The target is translation initiation factor 1A from Archaea, a protein that helps the small ribosomal subunit begin protein synthesis. The sequence used here may be one domain of it.

Target sequence: MPEDEEKKVRIRLPNKENGEMLGLVLRRLGGLWLEVKCSDDKIRKARIPGSRRRIRVYGGDVVIVKPWYGLQPETRADVIWKYRKHRVRHLLDTQYEQAIRELIPEDMHSKYLS

The binder is a minibinder of 75 residues, a small protein built largely of helices. The walk-through starts from this sequence, for which the model has no binding arrangement it trusts.

Starting design: DEELKEEIINSLIELSDMSDISDEEAKKVDNLILRVQNGKKVTVKYFKRRAKKLKYKKGKVKKAVKKLIRLLKQQ

Predicted structure:
Amino acid sequence: MPEDEEKKVRIRLPNKENGEMLGLVLRRLGGLWLEVKCSDDKIRKARIPGSRRRIRVYGGDVVIVKPWYGLQPETRADVIWKYRKHRVRHLLDTQYEQAIRELIPEDMHSKYLS
Amino acid sequence: DEELKEEIINSLIELSDMSDISDEEAKKVDNLILRVQNGKKVTVKYFKRRAKKLKYKKGKVKKAVKKLIRLLKQQ
Repeated sequence: MPEDEEKKVRIRLPNKENGEMLGLVLRRLGGLWLEVKCSDDKIRKARIPGSRRRIRVYGGDVVIVKPWYGLQPETRADVIWKYRKHRVRHLLDTQYEQAIRELIPEDMHSKYLS
Repeated sequence: DEELKEEIINSLIELSDMSDISDEEAKKVDNLILRVQNGKKVTVKYFKRRAKKLKYKKGKVKKAVKKLIRLLKQQ
């Protein structure tokens, strides 16, 4: 019997219990702010918290965001994780397969998901 | 020790996502993640041999590598 080499590399996933979801960075807005298309089809102004890790985030990056609780959760979020581009394809092997396929523009699928 | 295994995997995931390493280096780290997920041991010697170029990195990558090595020594 062939050995099961189809075990999937673990990748960080959004924690739905904390309201986290996937996002695609559309552009930088200056400072630590970004415009992000989220997997719930809303566009949010997301910030990079000035906390323990400084991350560089550019347009085209895939991120995990957490919408703000209470005030403006439909339009504001925090960036809590950034995927390395070559690891984005591993989301295809998770429950987020459809979400990532819809989030990435079709003409960019070969770049991110292959 | 399941907790230690989980810490090792999480340390490797963090390292693989760092922007300061190359895509080639990150793929090698991904293979180490799979090895640990499959119940195989990753020793310090094995890590250094499979991800040789990471020993020359500086800054945050160097710190992450030191953390990983400390965890691997606890196996």

The site on the target has three parts. One is a loop segment from E5 to R12, which opens with two acidic residues and continues with K7, K8, V9, R10, I11 and R12. The second is a short loop around R54, I55 and R56. The third runs from W81 and K82 in a strand, through Y83 and R84 in a loop, to H86, R87 and H90 in a helix. Much of this surface is positively charged, but it also offers aliphatic and aromatic patches.

Every structure and every outcome below is a prediction that rests on a score computed from a modelled interface; nothing has been measured. Each design changes the running best, and a substitution is carried forward only if the predicted affinity increases.

## Design 1: S19D

Position 19 of the binder lies in the loop after its first helix, and here serine becomes aspartate. Predicted affinity increases by a large margin, so D19 is carried forward. With no trusted pose for the starting design, the earlier role of S19 is unknown. In the new model, D19 forms a salt bridge with the target's K82. An acid facing a lysine is a natural charge match, which probably contributes to the gain.

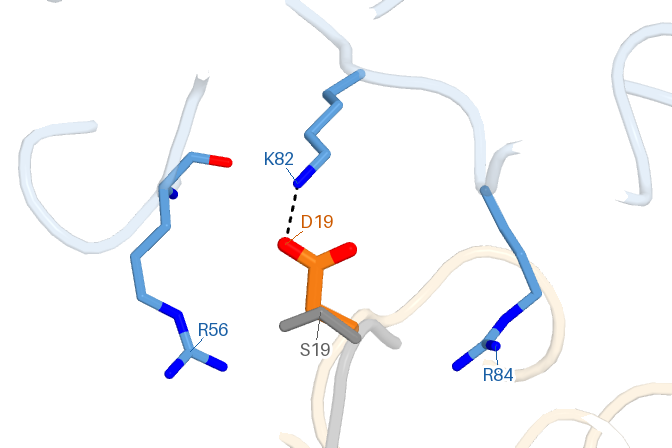
Close-up of S19D, with the old side chain in gray, the new one in orange and the target's R56, K82 and R84 in blue. The close-ups each come from a single predicted structure, whose polar contacts are dashed; some don't hold up in repeat predictions, and the text doesn't count them.

## Design 2: S16K, Q37H and K60R

Three substitutions arrive together: S16K in helix 1, Q37H in helix 2 and K60R in helix 5. Predicted affinity decreases sharply, and the running best stays as it was. There, S16 hydrogen-bonds to the target's R84 through its backbone, and it also bonds to and packs against R87. Q37 packs on R10 and hydrogen-bonds to the backbone of K8 and R10, while K60 has no steady contact. The variant has no reliable pose. A lysine at 16 would bring positive charge close to two arginines, which may hurt, but the three changes cannot be separated.

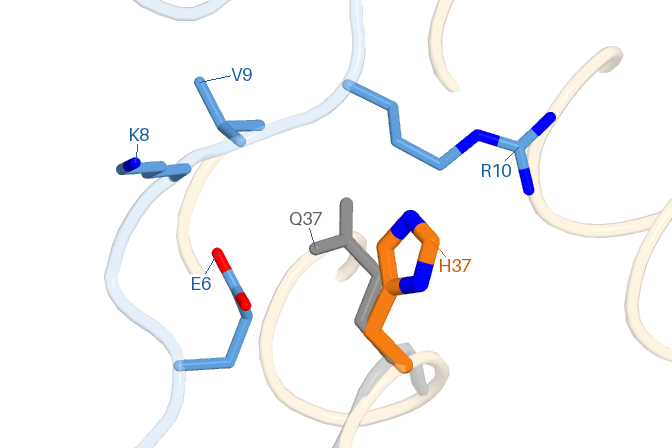
Close-up of Q37H, laid onto the earlier design's pose, with the target's E6, K8, V9 and R10.

## Design 3: D19K

The loop aspartate at position 19 is replaced by lysine. The result is a large drop in predicted affinity, and D19 stays. In the running best, D19 holds its salt bridge with the target's K82; with K19 the model finds no arrangement it can stand behind. Because this is the only change, the loss belongs to it. The likely reason is charge: lysine would meet K82 with repulsion instead of attraction.

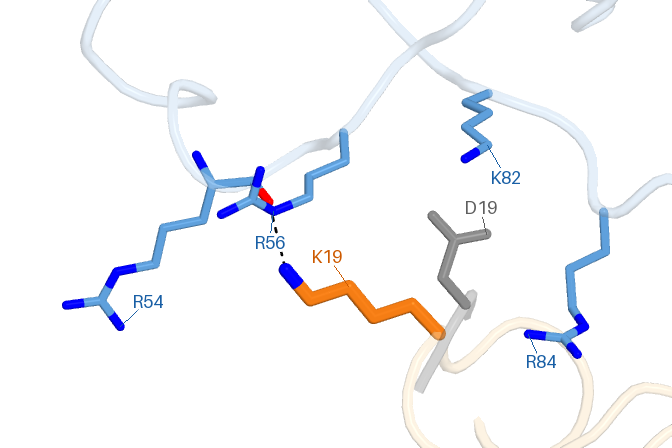
Close-up of D19K near the target's R54, R56, K82 and R84.

## Design 4: A26S

In helix 2, alanine 26 becomes serine, a small step in size that adds a hydroxyl group. Predicted affinity increases, and S26 joins the running best. A26 packs on the target's R84. S26 keeps that contact, packs on H86 as well and gains a hydrogen bond to H86. The added polar group, which alanine lacks, plausibly accounts for the improvement.

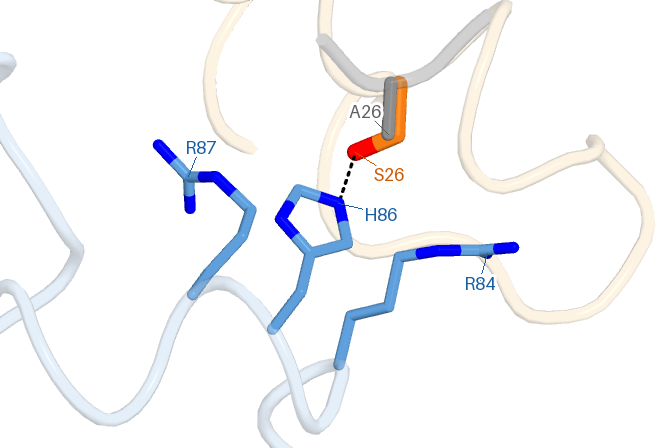
Close-up of A26S beside the target's R84, H86 and R87.

## Design 5: K55L

This substitution swaps a charged lysine for a greasy leucine in helix 4. Predicted affinity is essentially unchanged, so K55 is kept. Neither side chain has a lasting contact with the target. A position away from the interface can probably change character with little effect on predicted binding.

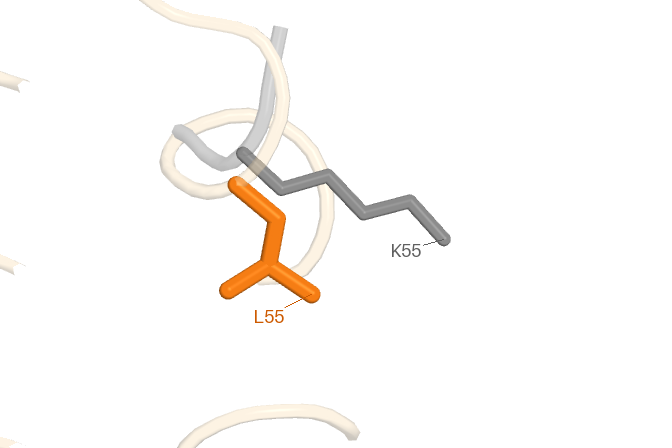
Close-up of K55L, where no target residue is close enough to be drawn.

## Design 6: E6Q, E14A and D23K

Two acids in helix 1 are neutralised, E6Q and E14A, and one at helix 2 is reversed in charge, D23K. Predicted affinity falls steeply, leaving the running best in place. In that design, E6 pairs with the target's R10 in a salt bridge, E14 packs on W81, and D23 forms a salt bridge with R84 while packing on H86. None of these contacts can be read from the variant, which lacks a dependable pose. Losing negative charge opposite arginines is a likely cause, though the share of each substitution is unknown.

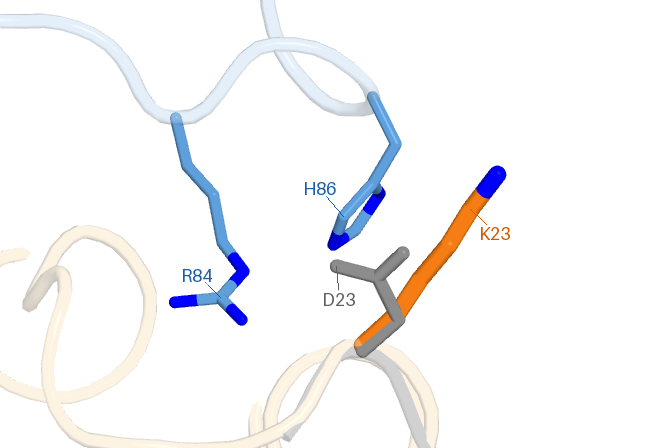
Close-up of D23K, laid onto the earlier design's pose, with the target's R84 and H86.

## Design 7: D19Y, K27Q and L34Q

Here the loop aspartate becomes tyrosine, and two helix 2 residues, K27 and L34, both become glutamine. Predicted affinity decreases greatly, and none of the three is kept. Before the change, D19 makes its salt bridge with the target's K82, K27 packs on H86, and L34 packs on K7, K8 and V9. Afterwards the model commits to no pose. Tyrosine cannot replace the charge of aspartate, and glutamine is more polar than leucine; either could matter, but the combination hides which does.

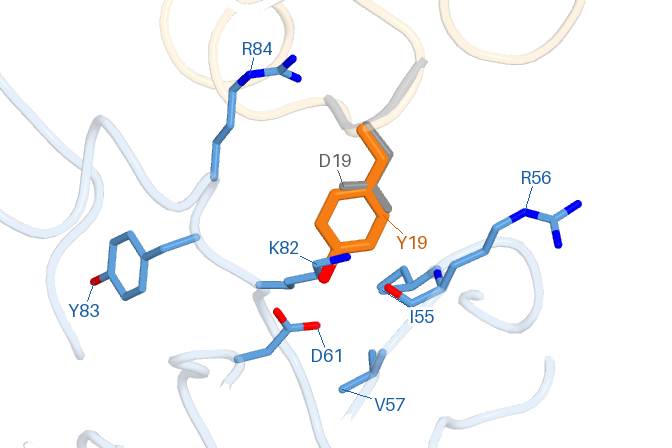
Close-up of D19Y, laid onto the earlier design's pose, with the target's I55, R56, V57, D61, K82, Y83 and R84.

## Design 8: I21T

Isoleucine 21, in the loop before helix 2, becomes threonine. There is no real change in predicted affinity, and I21 remains. The residue's listed contact is a hydrogen bond from its backbone to the target's R84, and T21 keeps it. Since the backbone is common to both residues, the swap is probably tolerated for that reason. S16 also gains a backbone hydrogen bond to R84, without a visible benefit.

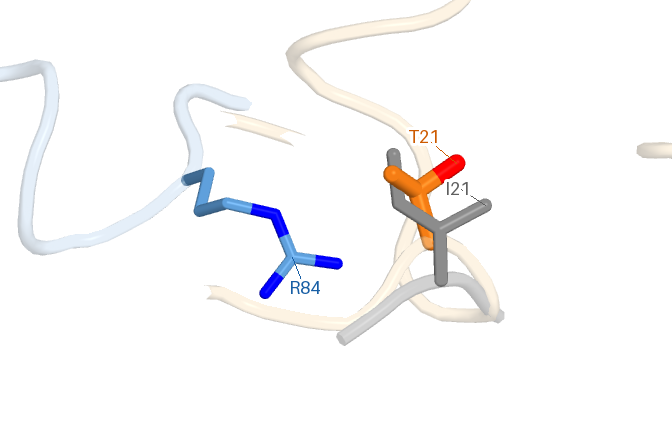
Close-up of I21T beside the target's R84.

## Design 9: I13Q

Isoleucine 13 sits in helix 1, and the substitution makes it glutamine. Predicted affinity drops heavily, so I13 stays. It packs on the target's R10, I11 and R12 in the running best, whereas the glutamine variant yields no pose worth trusting. As a single change, this points to position 13 itself. A polar side chain is probably a poor replacement for an aliphatic one beside I11.

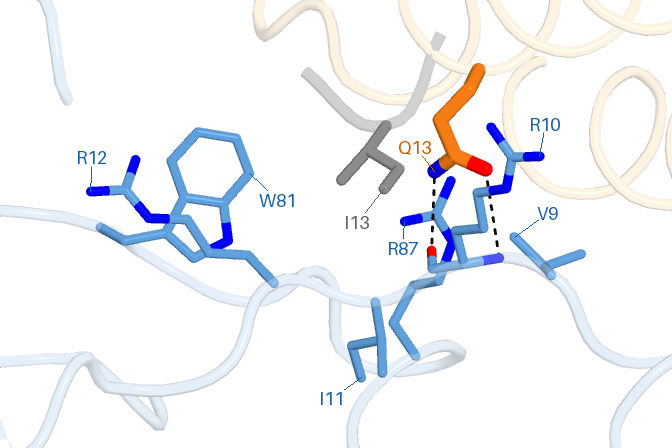
Close-up of I13Q among the target's V9, R10, I11, R12, W81 and R87.

## Design 10: S16A, Y56K and K60E

One substitution falls in helix 1, S16A, and two lie further along the chain, Y56K in helix 4 and K60E in helix 5. Predicted affinity increases, and all three are carried forward. A16 still packs on the target's R87 but loses the hydrogen bond that S16 made to it. Position 56 has no steady contact before or after, and E60 gives up the packing of K60 on R54. Elsewhere, D19 gains a hydrogen bond to the backbone of R56, and D30 gains one to H90. These new bonds may explain the gain, but the model does not show which substitution brings them.

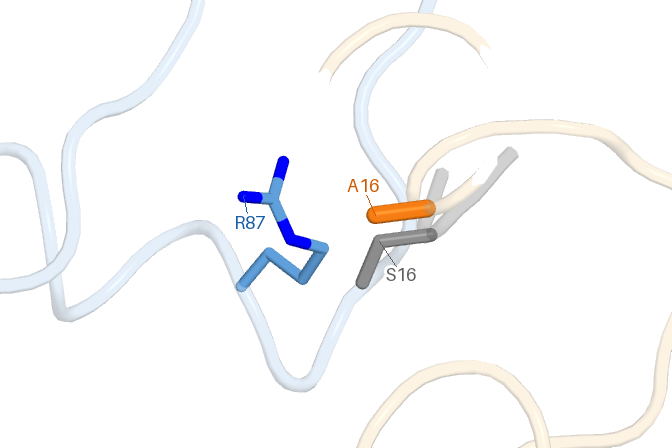
Close-up of S16A beside the target's R87.

## Design 11: D19N, S26R and K27R

The loop aspartate becomes asparagine, and two neighbours in helix 2 become arginine. Predicted affinity decreases by a wide margin; the running best is unchanged. In it, D19 bonds to the backbone of the target's R56 and forms a salt bridge with K82, S26 packs on R84 and H86 and hydrogen-bonds to H86, and K27 packs on H86. The variant's pose is too uncertain to read. Asparagine removes a useful charge, and R26 adds bulk and positive charge near R84, so both are suspects, with neither isolated.

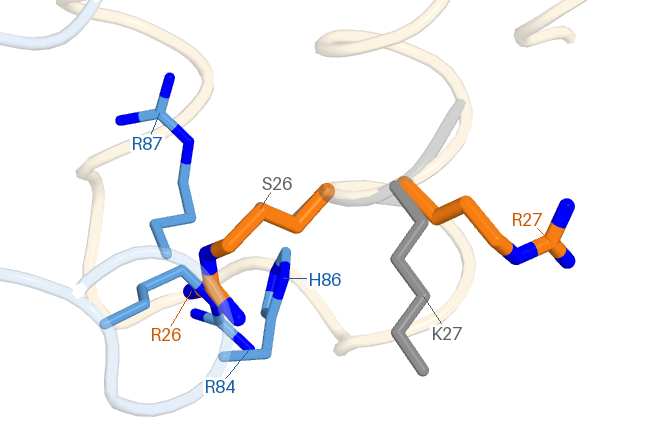
Close-up of S26R and K27R, laid onto the earlier design's pose, with the target's R84, H86 and R87.

## Design 12: S11A

Serine 11, in helix 1, is trimmed to alanine. Predicted affinity holds level, and S11 is retained. Neither residue has a steady contact with the target. Although the helix contributes to the interface, this position does not seem to, which probably explains the indifference.

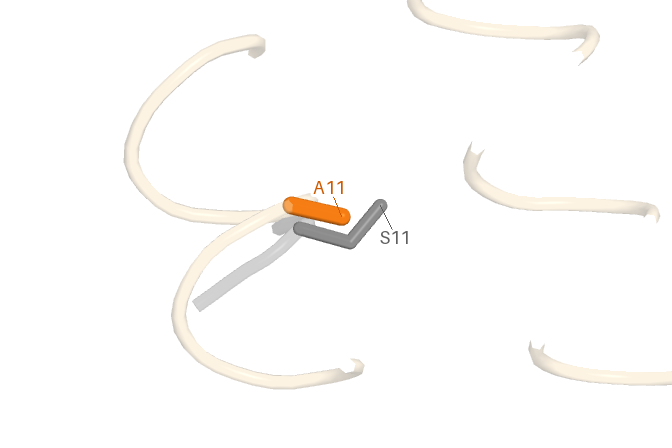
Close-up of S11A, with no target residue near enough to be drawn.

## Design 13: E6Y, D19E and D30Y

Two acids become tyrosine, E6 in helix 1 and D30 in helix 2, while D19 in the loop is lengthened to glutamate. The outcome is a severe decrease in predicted affinity, and nothing is carried forward. E6 normally forms a salt bridge with the target's R10. D19 engages K82 and the backbone of R56. D30 packs on V9 and R87, forms a salt bridge with R87 and hydrogen-bonds to H90. With the variant, no credible pose emerges. Swapping two acids for uncharged tyrosines near arginines is a probable liability, but the effect of D19E cannot be told apart.

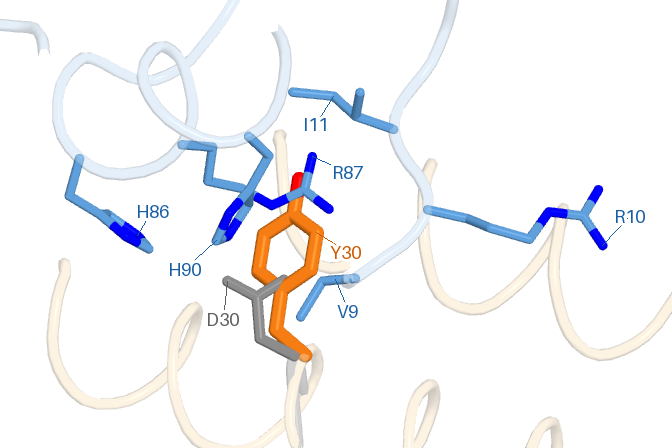
Close-up of D30Y, laid onto the earlier design's pose, with the target's V9, R10, I11, H86, R87 and H90.

## Design 14: L34N

Leucine 34 in helix 2 becomes asparagine, on its own this time. Predicted affinity decreases, plainly though not drastically, and L34 stays. The leucine packs on the target's K7 and V9; N34 has only marginal contact with E6, K7 and V9. Nearby, N38 loses its packing on E5 and its hydrogen bond to the backbone of E6. A shorter, polar side chain probably covers V9 less well than leucine does.

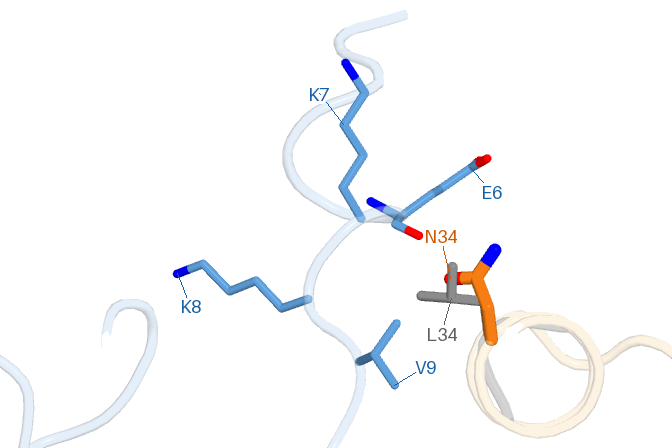
Close-up of L34N with the target's E6, K7, K8 and V9.

## Design 15: D1S

The binder's first residue, in a loop, changes from aspartate to serine. Predicted affinity barely moves, and D1 is kept. Neither version has a lasting contact with the target. The charge lost here is probably too remote from the site to count.

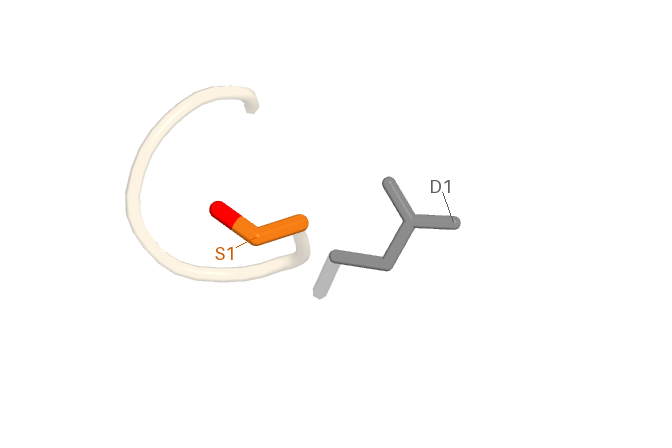
Close-up of D1S, where no target residue lies close enough to be drawn.

## Design 16: K55L

The helix 4 substitution from lysine to leucine returns, now on a running best that has changed since its first appearance. Predicted affinity again stays about the same, and K55 remains. As before, neither side chain has a steady contact with the target, so the position still appears to lie outside the interface.

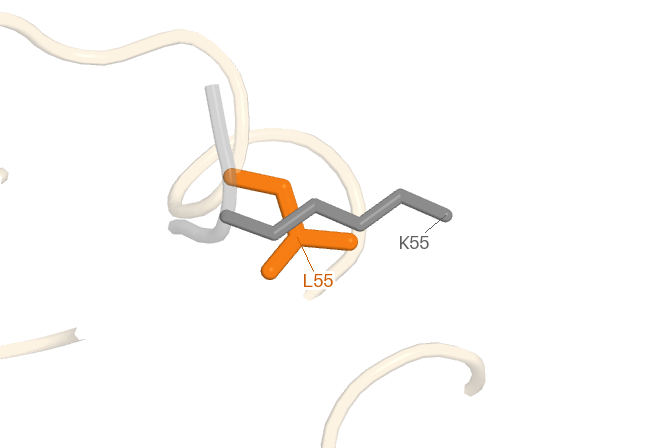
Close-up of K55L in the later background, with no target residue near enough to be drawn.

## Design 17: D17Y, D30W and N38Y

Three polar or acidic residues become aromatic: D17 at the end of helix 1, and D30 and N38 in helix 2. Predicted affinity collapses, and the running best stands. In it, D17 hydrogen-bonds to the target's W81 and to the backbone of R84, forms a salt bridge with R87, and packs on W81, Y83 and R87. D30 pairs with R87, bonds to H90 and packs on V9 and R87, while N38 packs on E5 and E6 and bonds to the backbone of E6. The variant gives no pose to rely on. Bulky aromatics cannot supply the lost acidic charges, a likely factor, but blame cannot be divided.

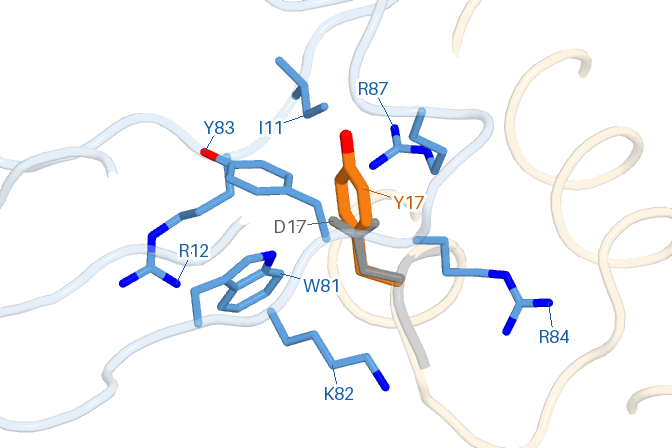
Close-up of D17Y, laid onto the earlier design's pose, with the target's I11, R12, W81, K82, Y83, R84 and R87.

## Design 18: D17E

Aspartate 17 becomes glutamate, which keeps the charge and adds length. Predicted affinity decreases strongly, so D17 is retained. E17 preserves the salt bridge with the target's R87, the hydrogen bond to the backbone of R84 and the packing on W81, Y83 and R87, but loses the hydrogen bond to W81. Around it, I13 no longer packs on I11 and R12, nor E14 on W81, while L34 gains packing on K8. The longer side chain probably fits less well, although these contacts do not fully explain so large a fall.

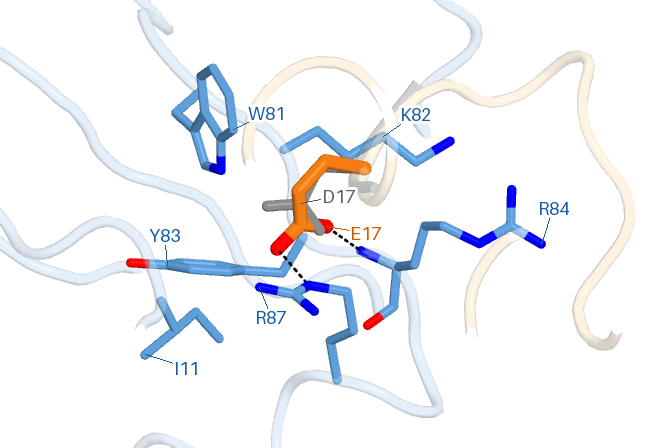
Close-up of D17E with the target's I11, W81, K82, Y83, R84 and R87.

## The best design

The overall best is the design that entered with S16A, Y56K and K60E, which also carries S19D and A26S. Its predicted affinity is far higher than that of the starting design.

Best design: DEELKEEIINSLIELADMDDISDEESKKVDNLILRVQNGKKVTVKYFKRRAKKLKKKKGEVKKAVKKLIRLLKQQ

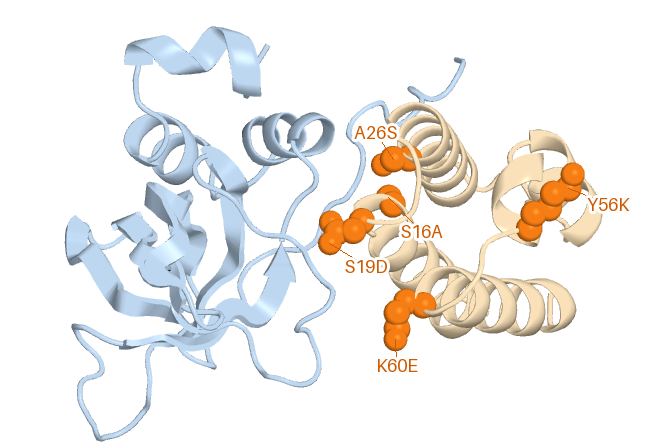
The whole complex, with the target in pale blue, the binder in pale orange and the side chains that differ from the start as orange spheres.

## What this target wants from a binder

The predictions favor acidic side chains facing the target's basic residues. Position 19 is the clearest case: aspartate brings a large predicted gain over serine, and lysine alone undoes it. Asparagine, tyrosine and glutamate there appear only in failing combinations, so their own effects stay uncertain. At 17, aspartate is favored even over glutamate, so length seems to matter as well as charge. E6, D23 and D30 also pair with arginines and look worth keeping, though they are tested only alongside other changes.

Between these charges, the predictions favor aliphatic side chains at 13, against R10, I11 and R12, and at 34, against K7 and V9. A polar replacement alone costs predicted affinity at either position, more severely at 13. Position 26 favors a small side chain with a hydroxyl group, near R84 and H86. Position 16 accommodates alanine within an improved combination, while lysine appears there in a failed one.

Q37 and N38 bond to the backbone of the E5 to R12 segment, and E14 and K27 pack on W81 and H86; keeping them is the cautious choice, since their substitutions are never isolated. Positions 1, 11 and 55 tolerate the changes tried, as does 21, where the backbone makes the contact. What the predictions advise against is added positive charge facing K82, polar residues in the aliphatic contacts, and the assumption that a like-charged residue of another length will fit.